# Design review of a nanobody against endoribonuclease L-PSP

The target is endoribonuclease L-PSP from Alphaproteobacteria, possibly a single domain of it.

Target sequence: MSPASKSKQVIGGANIEGLPISLAVKFGDLVFVSGTVAFDDEDRIVTGGIGAETLQTFRNIEKVLASAGCSLADILKVNVILSDSGDFDQFNAVYKTLFPKNPPARVTMAARLTIDARIEVDVVAGIGAGG

The site consists mostly of loops, bordered by strand residues and one face of a helix. The binder is a 121-residue nanobody.

Starting sequence: QVQLQESGGGLEQPGGSLRLSCATSGVTSIIIALGWYRQAPGKQRELVATFIRQFGTKYADFVEGRFTISRDNAKNTVYLQMNGLRPEDTAVYYCHAIIPDLETLEGVDYWGQGTQVTVSS

Modelled complex:
Amino acid sequence: MSPASKSKQVIGGANIEGLPISLAVKFGDLVFVSGTVAFDDEDRIVTGGIGAETLQTFRNIEKVLASAGCSLADILKVNVILSDSGDFDQFNAVYKTLFPKNPPARVTMAARLTIDARIEVDVVAGIGAGG
Amino acid sequence: QVQLQESGGGLEQPGGSLRLSCATSGVTSIIIALGWYRQAPGKQRELVATFIRQFGTKYADFVEGRFTISRDNAKNTVYLQMNGLRPEDTAVYYCHAIIPDLETLEGVDYWGQGTQVTVSS
Repeated sequence: MSPASKSKQVIGGANIEGLPISLAVKFGDLVFVSGTVAFDDEDRIVTGGIGAETLQTFRNIEKVLASAGCSLADILKVNVILSDSGDFDQFNAVYKTLFPKNPPARVTMAARLTIDARIEVDVVAGIGAGG
Repeated sequence: QVQLQESGGGLEQPGGSLRLSCATSGVTSIIIALGWYRQAPGKQRELVATFIRQFGTKYADFVEGRFTISRDNAKNTVYLQMNGLRPEDTAVYYCHAIIPDLETLEGVDYWGQGTQVTVSS
């Protein structure tokens, strides 16, 4: 097998239905996942507060990562935006269950999101990094 | 294999309504987009409405609030409710999905066979 690709691979193709954004991008062994929110399978934000939204957001990320041959264990960097900084402790308690060992690098900030959600997350993963 | 099967087309009067259905099956990966396109005779196939994973619902400008897309995951079905029908809505309506190829990760378009919608005076 040749070395890892030196060109960008766009998951889902470029320009999804005319939107100027990719669901994820792979470059070599790195996978960059776009900002993800807690949509369920009917495209509604799950109910139950920050804990439920954190779990669903990472399930959604996990599905995208799986399409690129990765799991949550392969995540190297997590960028977290909370719509309310008062949710930090509850978010963090749930987050800890997702990364019990060797957690990725992380930034956590508070800001108004462009969608009515409590959390938005993007990640960078490395193929094989968890192992 | 991925299969998309439309139903609900037919003949209707201007101002009337139709509901299109698309049953989906055989999907083993994430669905990036799921929705509806149409093609009138002699014209290019054009987007009508679609759900886009993590980016919400998109409607073509010509819909002008008359059509509504919805889905029922228990039935693996996406719907297009078409109200206020006009003669220019006459077209074959296609169910459409974009699903990543497992090896290349490129989005692959899947199309149904189409259902005819005809709006007359």

Numbering runs sequentially along each chain, not by an antibody scheme. All effects on binding are estimated from computed structures, and none has been checked by experiment.

In the starting model, target E17 takes hydrogen bonds from binder Y37 and H96, and at its backbone from binder K58. CDR2 covers target L19, I21 and L23, while CDR3 lies along target I11 and G12. Framework R71 forms a salt bridge with target D43. Each mutant is made from, and compared with, the template, meaning the best design so far. All mutations are in the binder.

1. As far as binding the target goes, F51N with I98Y is predicted to be detrimental. In the template, F51 in CDR2 rests against target D43, and I98 in CDR3 just reaches target G12 and E17. The mutant cannot be placed reliably on the target, so its contacts are unknown. Asparagine may give up useful surface, or tyrosine may crowd the target loop.

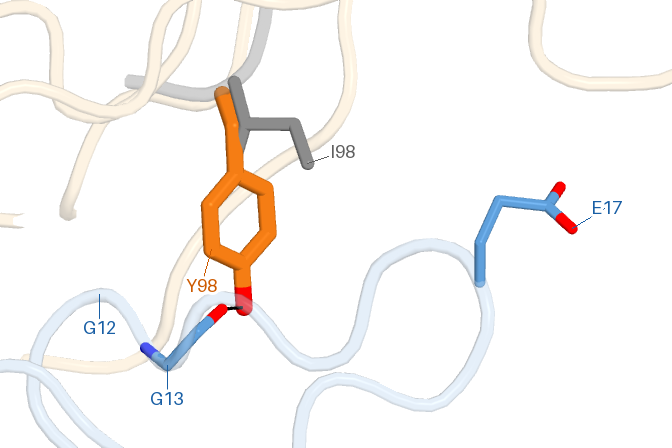
I98Y near target G12, G13 and E17, with the old side chain in gray, the new one in orange and target residues in blue. The close-ups each come from a single predicted structure, whose polar contacts are dashed; the text follows the consensus of the predictions, so the two can differ.

2. Relative to the template, G107I is expected to bind worse. G107 in CDR3 grazes target G12 and G13, and the mutant yields no dependable model of the complex. A branched side chain may not fit so near the target backbone, or CDR3 may need the flexibility of glycine.

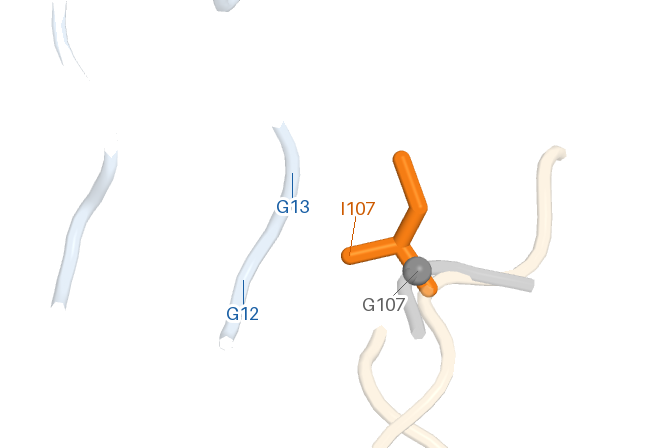
G107I beside target G12 and G13.

3. In summary, I98F with L105F is a predicted setback. Of these CDR3 residues, I98 makes only marginal contact, whereas L105 lies against target I11 and A68 and shares a backbone hydrogen bond with target G12. The mutant's binding mode is uncertain. Either aromatic ring could be too bulky for a space that holds an aliphatic side chain.

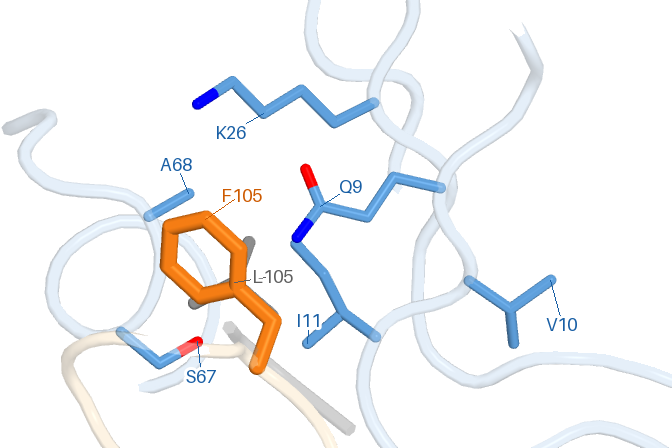
L105F among target Q9, V10, I11, K26, S67 and A68.

4. For target binding, F55D with H96W is computed to be detrimental. F55 in CDR2 covers target L19, I21 and S34, and H96 in CDR3 hydrogen-bonds to target E17. No trustworthy arrangement emerges for the mutant. Aspartate would bring a charge close to nonpolar residues and tryptophan could disrupt the hydrogen bond, so either may be responsible.

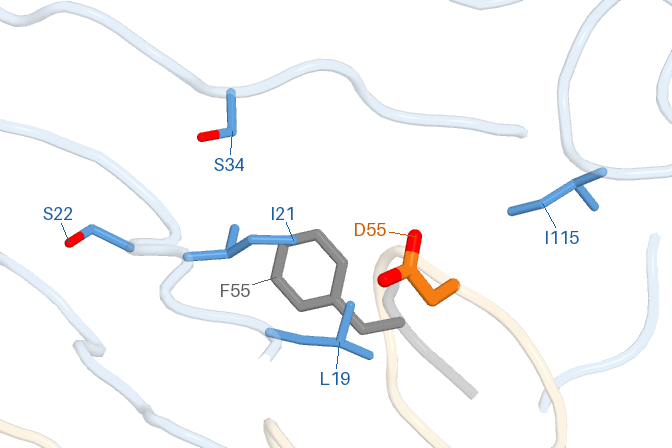
F55D with target L19, I21, S22, S34 and I115.

5. Compared with the template, R53W with F55E is predicted to bind better, and both CDR2 mutations are carried forward. R53 contacts only target L23, but W53 also spans N60 and V64 on the target helix. E55 keeps contact with target L19 and I21, presumably through its methylene groups, and loses S34. Binder I30 also gains target L23, and binder Q54 settles against target V37. Broader coverage around L23 and the helix is a possible explanation, although the two mutations are not separated.

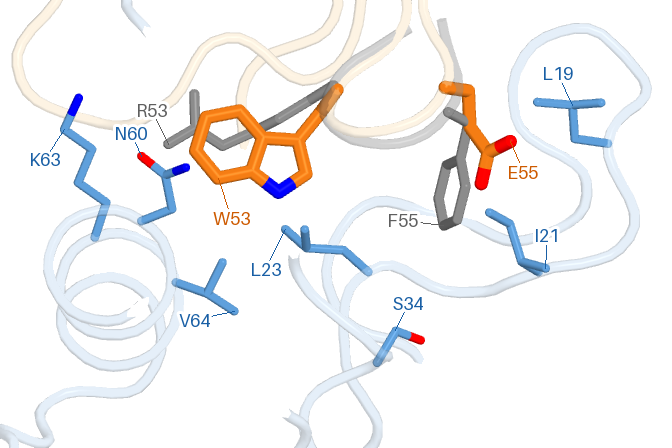
F55E and R53W with target L19, I21, L23, S34, N60, K63 and V64.

6. I31T amounts to a neutral change in predicted binding, and the template stays. Neither isoleucine nor threonine at this CDR1 position holds a consistent contact with the target, which fits the lack of effect.

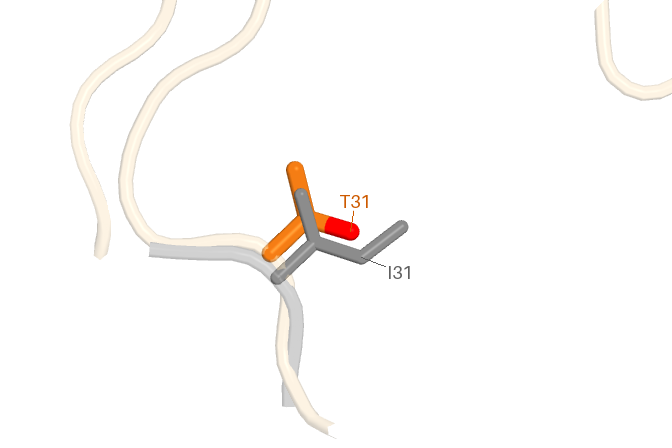
I31T, with no target residue near enough to be drawn.

7. As far as binding goes, I31T with T104S is predicted to be strongly beneficial, and this mutant becomes the template. T31 still makes no lasting contact. In CDR3, the backbone hydrogen bond from T104 to target Q9 disappears, leaving S104 without a regular partner. Binder L47 and K58 now lean on target E17, though K58 loses its hydrogen bond there, and binder P100 meets target G12. Since I31T alone is neutral, the gain points to T104S, by itself or together with T31. Removing a methyl group may let CDR3 settle differently, but the contacts do not explain so large an effect.

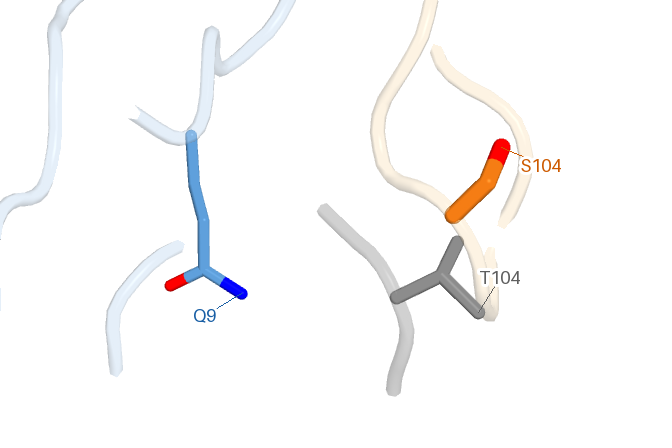
T104S next to target Q9.

8. Relative to the template, P100L is expected to bind better, and it is kept. Proline at this CDR3 position touches target G12, whereas leucine reaches target I11, a natural hydrophobic partner. Binder I32 gains target I16, and binder A33 and T50 gain target E17. Binder L47, I52 and Q54 lose their packing against target E17, I16 and V37, respectively. The benefit may come from the new nonpolar contact or from releasing proline's constraint on the loop.

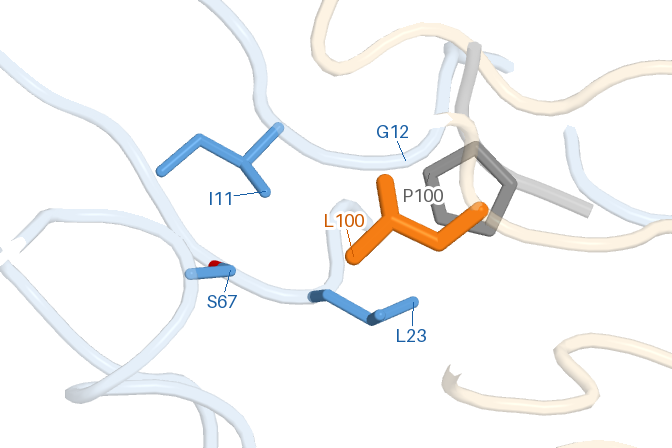
P100L with target I11, G12, L23 and S67.

9. In summary, I52T is a predicted setback. I52 in CDR2 bridges target E17 and L19, and the smaller, more polar threonine retains only L19. Binder I32 slips from target I16, and binder A33 and Y37 lose packing against E17. New contacts from binder Q54 to target I21, S22 and L23 apparently do not compensate. Isoleucine probably fills a space that threonine cannot.

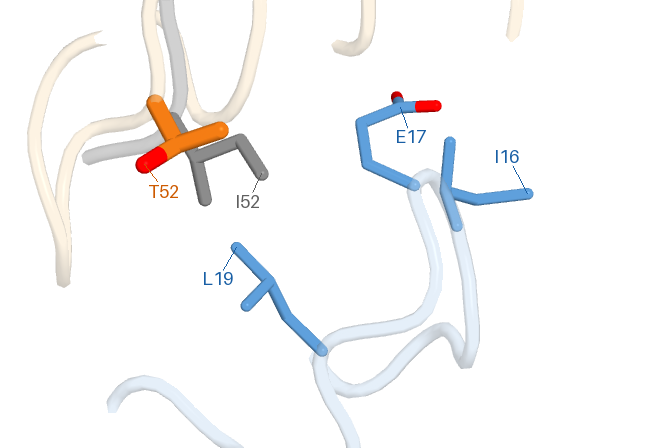
I52T beside target I16, E17 and L19.

10. For target binding, I52S with G56A is computed to be strongly detrimental. In the template, I52 sits against target E17 and L19, while G56, also in CDR2, skims target F39 and I115. The mutant has no reliable placement. Serine removes still more nonpolar surface than threonine does, but alanine at position 56 may add a cost of its own.

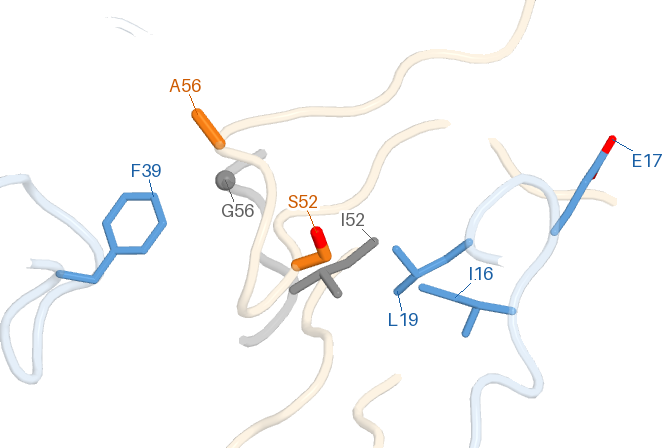
I52S and G56A with target I16, E17, L19 and F39.

11. Against the template, E55R with I99L is predicted to bind about the same, and it is not adopted. R55 preserves the contact with target L19 and adds a salt bridge to target E120. Position 99 in CDR3 has no persistent contact before or after. Binder Q54 gains target F39 and a hydrogen bond to target N60. The tolerated charge reversal suggests that position 55 does not depend on a negative charge, and the salt bridge may only repay the cost of shedding water.

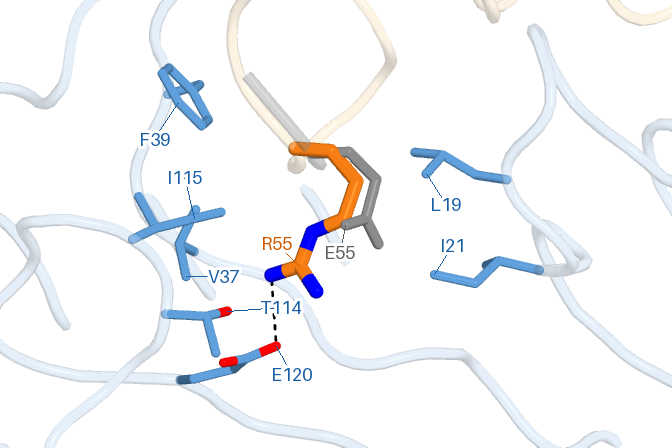
E55R with target residues including L19, I21, F39 and E120.

12. G56V with I98H amounts to a large setback in predicted binding. V56 stays at the edge of target I115 and loses glycine's faint contact with target F39. I98, which in this template rests on target E17, gives way to a histidine that lies against target I16. Binder A33 and Y37 lose packing against E17, and binder Q54 against target N60. A poorer enclosure of E17 is a plausible cause, as is strain from valine in CDR2.

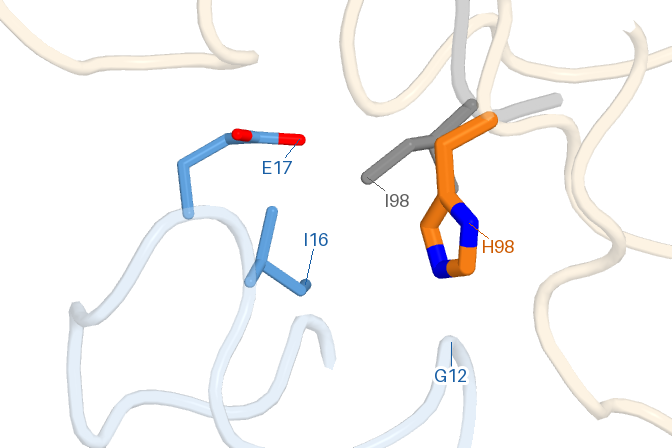
I98H near target G12, I16 and E17.

13. As far as binding goes, I32Y with E106D is predicted to be strongly detrimental. In CDR1, Y32 keeps target I16 and L23, loses G12 and adds a hydrogen bond to the backbone of target I21. Position 106 in CDR3 only brushes target G12 with either side chain. Binder I98 gains I16, but binder I30, A33 and Q54 lose target L23, E17 and N60, respectively. The larger ring may push its neighbors off the target, although an effect of D106 on CDR3 cannot be excluded.

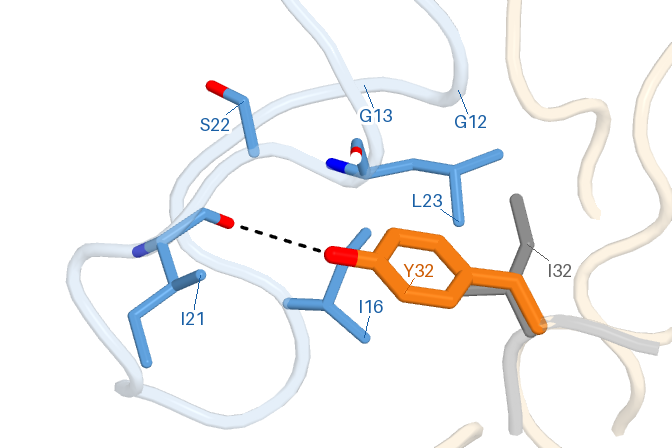
I32Y among target G12, G13, I16, I21, S22 and L23.

14. Relative to the template, W53Q is expected to bind about the same, so W53 stays. Glutamine keeps target L23 but gives up N60, K63 and V64. Binder L47, F51 and I52 gain target E17, F39 and I16, respectively, while binder I32 loses I16 and binder A33 and Y37 lose packing against E17. Tryptophan's helix contacts thus look dispensable here, and the gain in mutant 5 may owe more to removing arginine or to F55E.

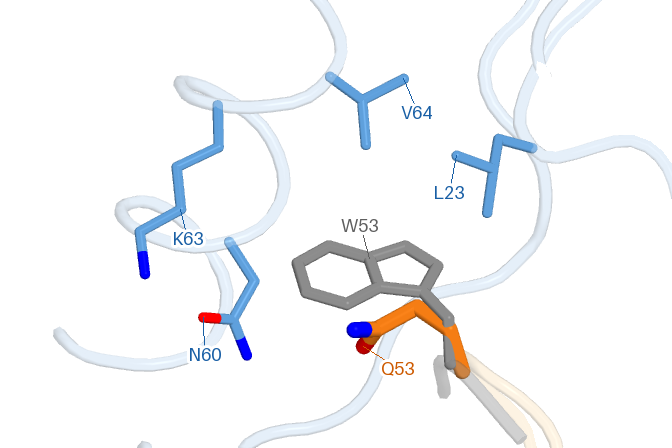
W53Q with target L23, N60, K63 and V64.

15. In summary, I52W is a predicted setback. Tryptophan keeps target L19 but trades E17 for G18. Binder A33 and T50 also leave E17, and binder K58 loses the hydrogen bond to its backbone, which is present again in this template. Binder Q54 gains target F39 and a hydrogen bond to target N60. Together with the threonine and serine mutants, this suggests that position 52 needs a medium-sized nonpolar side chain.

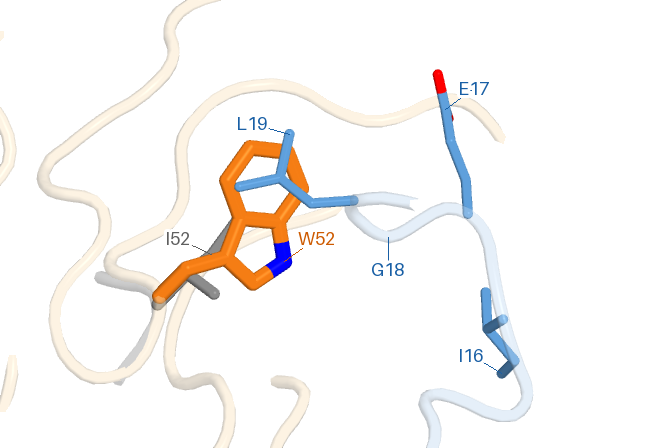
I52W beside target I16, E17, G18 and L19.

16. For target binding, E55G with G107A is computed to be detrimental. G55 loses target L19 and only grazes target F39, while A107 makes firmer contact with target G12 than glycine does. Binder I98 gains target I16, and binder A33 and Q54 lose target E17 and N60, respectively. Uncovering L19 may be the cost, but G107I also fares worse, so the alanine may contribute.

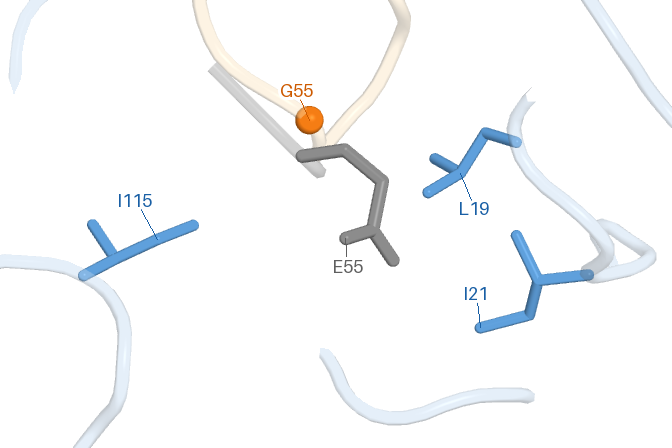
E55G with target L19, I21 and I115.

The best design is mutant 8, which carries I31T, R53W, F55E, P100L and T104S. It is predicted to bind far better than the starting design, and its interface is modeled with confidence.

Final sequence: QVQLQESGGGLEQPGGSLRLSCATSGVTSITIALGWYRQAPGKQRELVATFIWQEGTKYADFVEGRFTISRDNAKNTVYLQMNGLRPEDTAVYYCHAIILDLESLEGVDYWGQGTQVTVSS

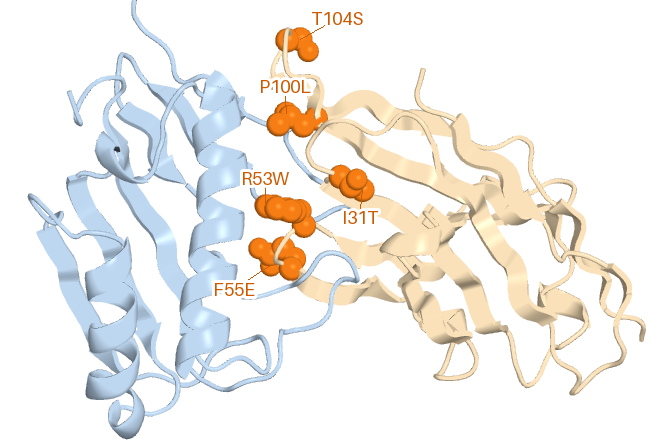
The whole final complex, with the target in pale blue, the binder in pale orange and side chains that differ from the start as orange spheres.

The predictions favor a binder that encloses target E17, with hydrogen bonds from binder Y37, K58 and H96 and close packing from A33, T50, I52 and I98. Around it, they favor medium-sized aliphatic side chains: binder I52 on target L19, I32 on target I16 and L23, and L100 and L105 on target I11. The evidence is most direct for I52 and L100. Binder Q54 bonds to the backbone of target V37 and binder R71 pairs with target D43, though neither is tested by mutation.

Serine is favored at binder position 104, at least alongside T31. Position 53 accepts tryptophan or glutamine against target L23, and position 55 accepts a long side chain of either charge that reaches target L19.

The predictions argue against threonine or tryptophan at binder position 52 and isoleucine at 107. Less firmly, because these mutations come in pairs, they argue against replacing G56, shortening the side chain at 55, or placing bulkier rings at 32, 96, 98 and 105. An added hydrogen bond or salt bridge does not by itself signal better predicted binding.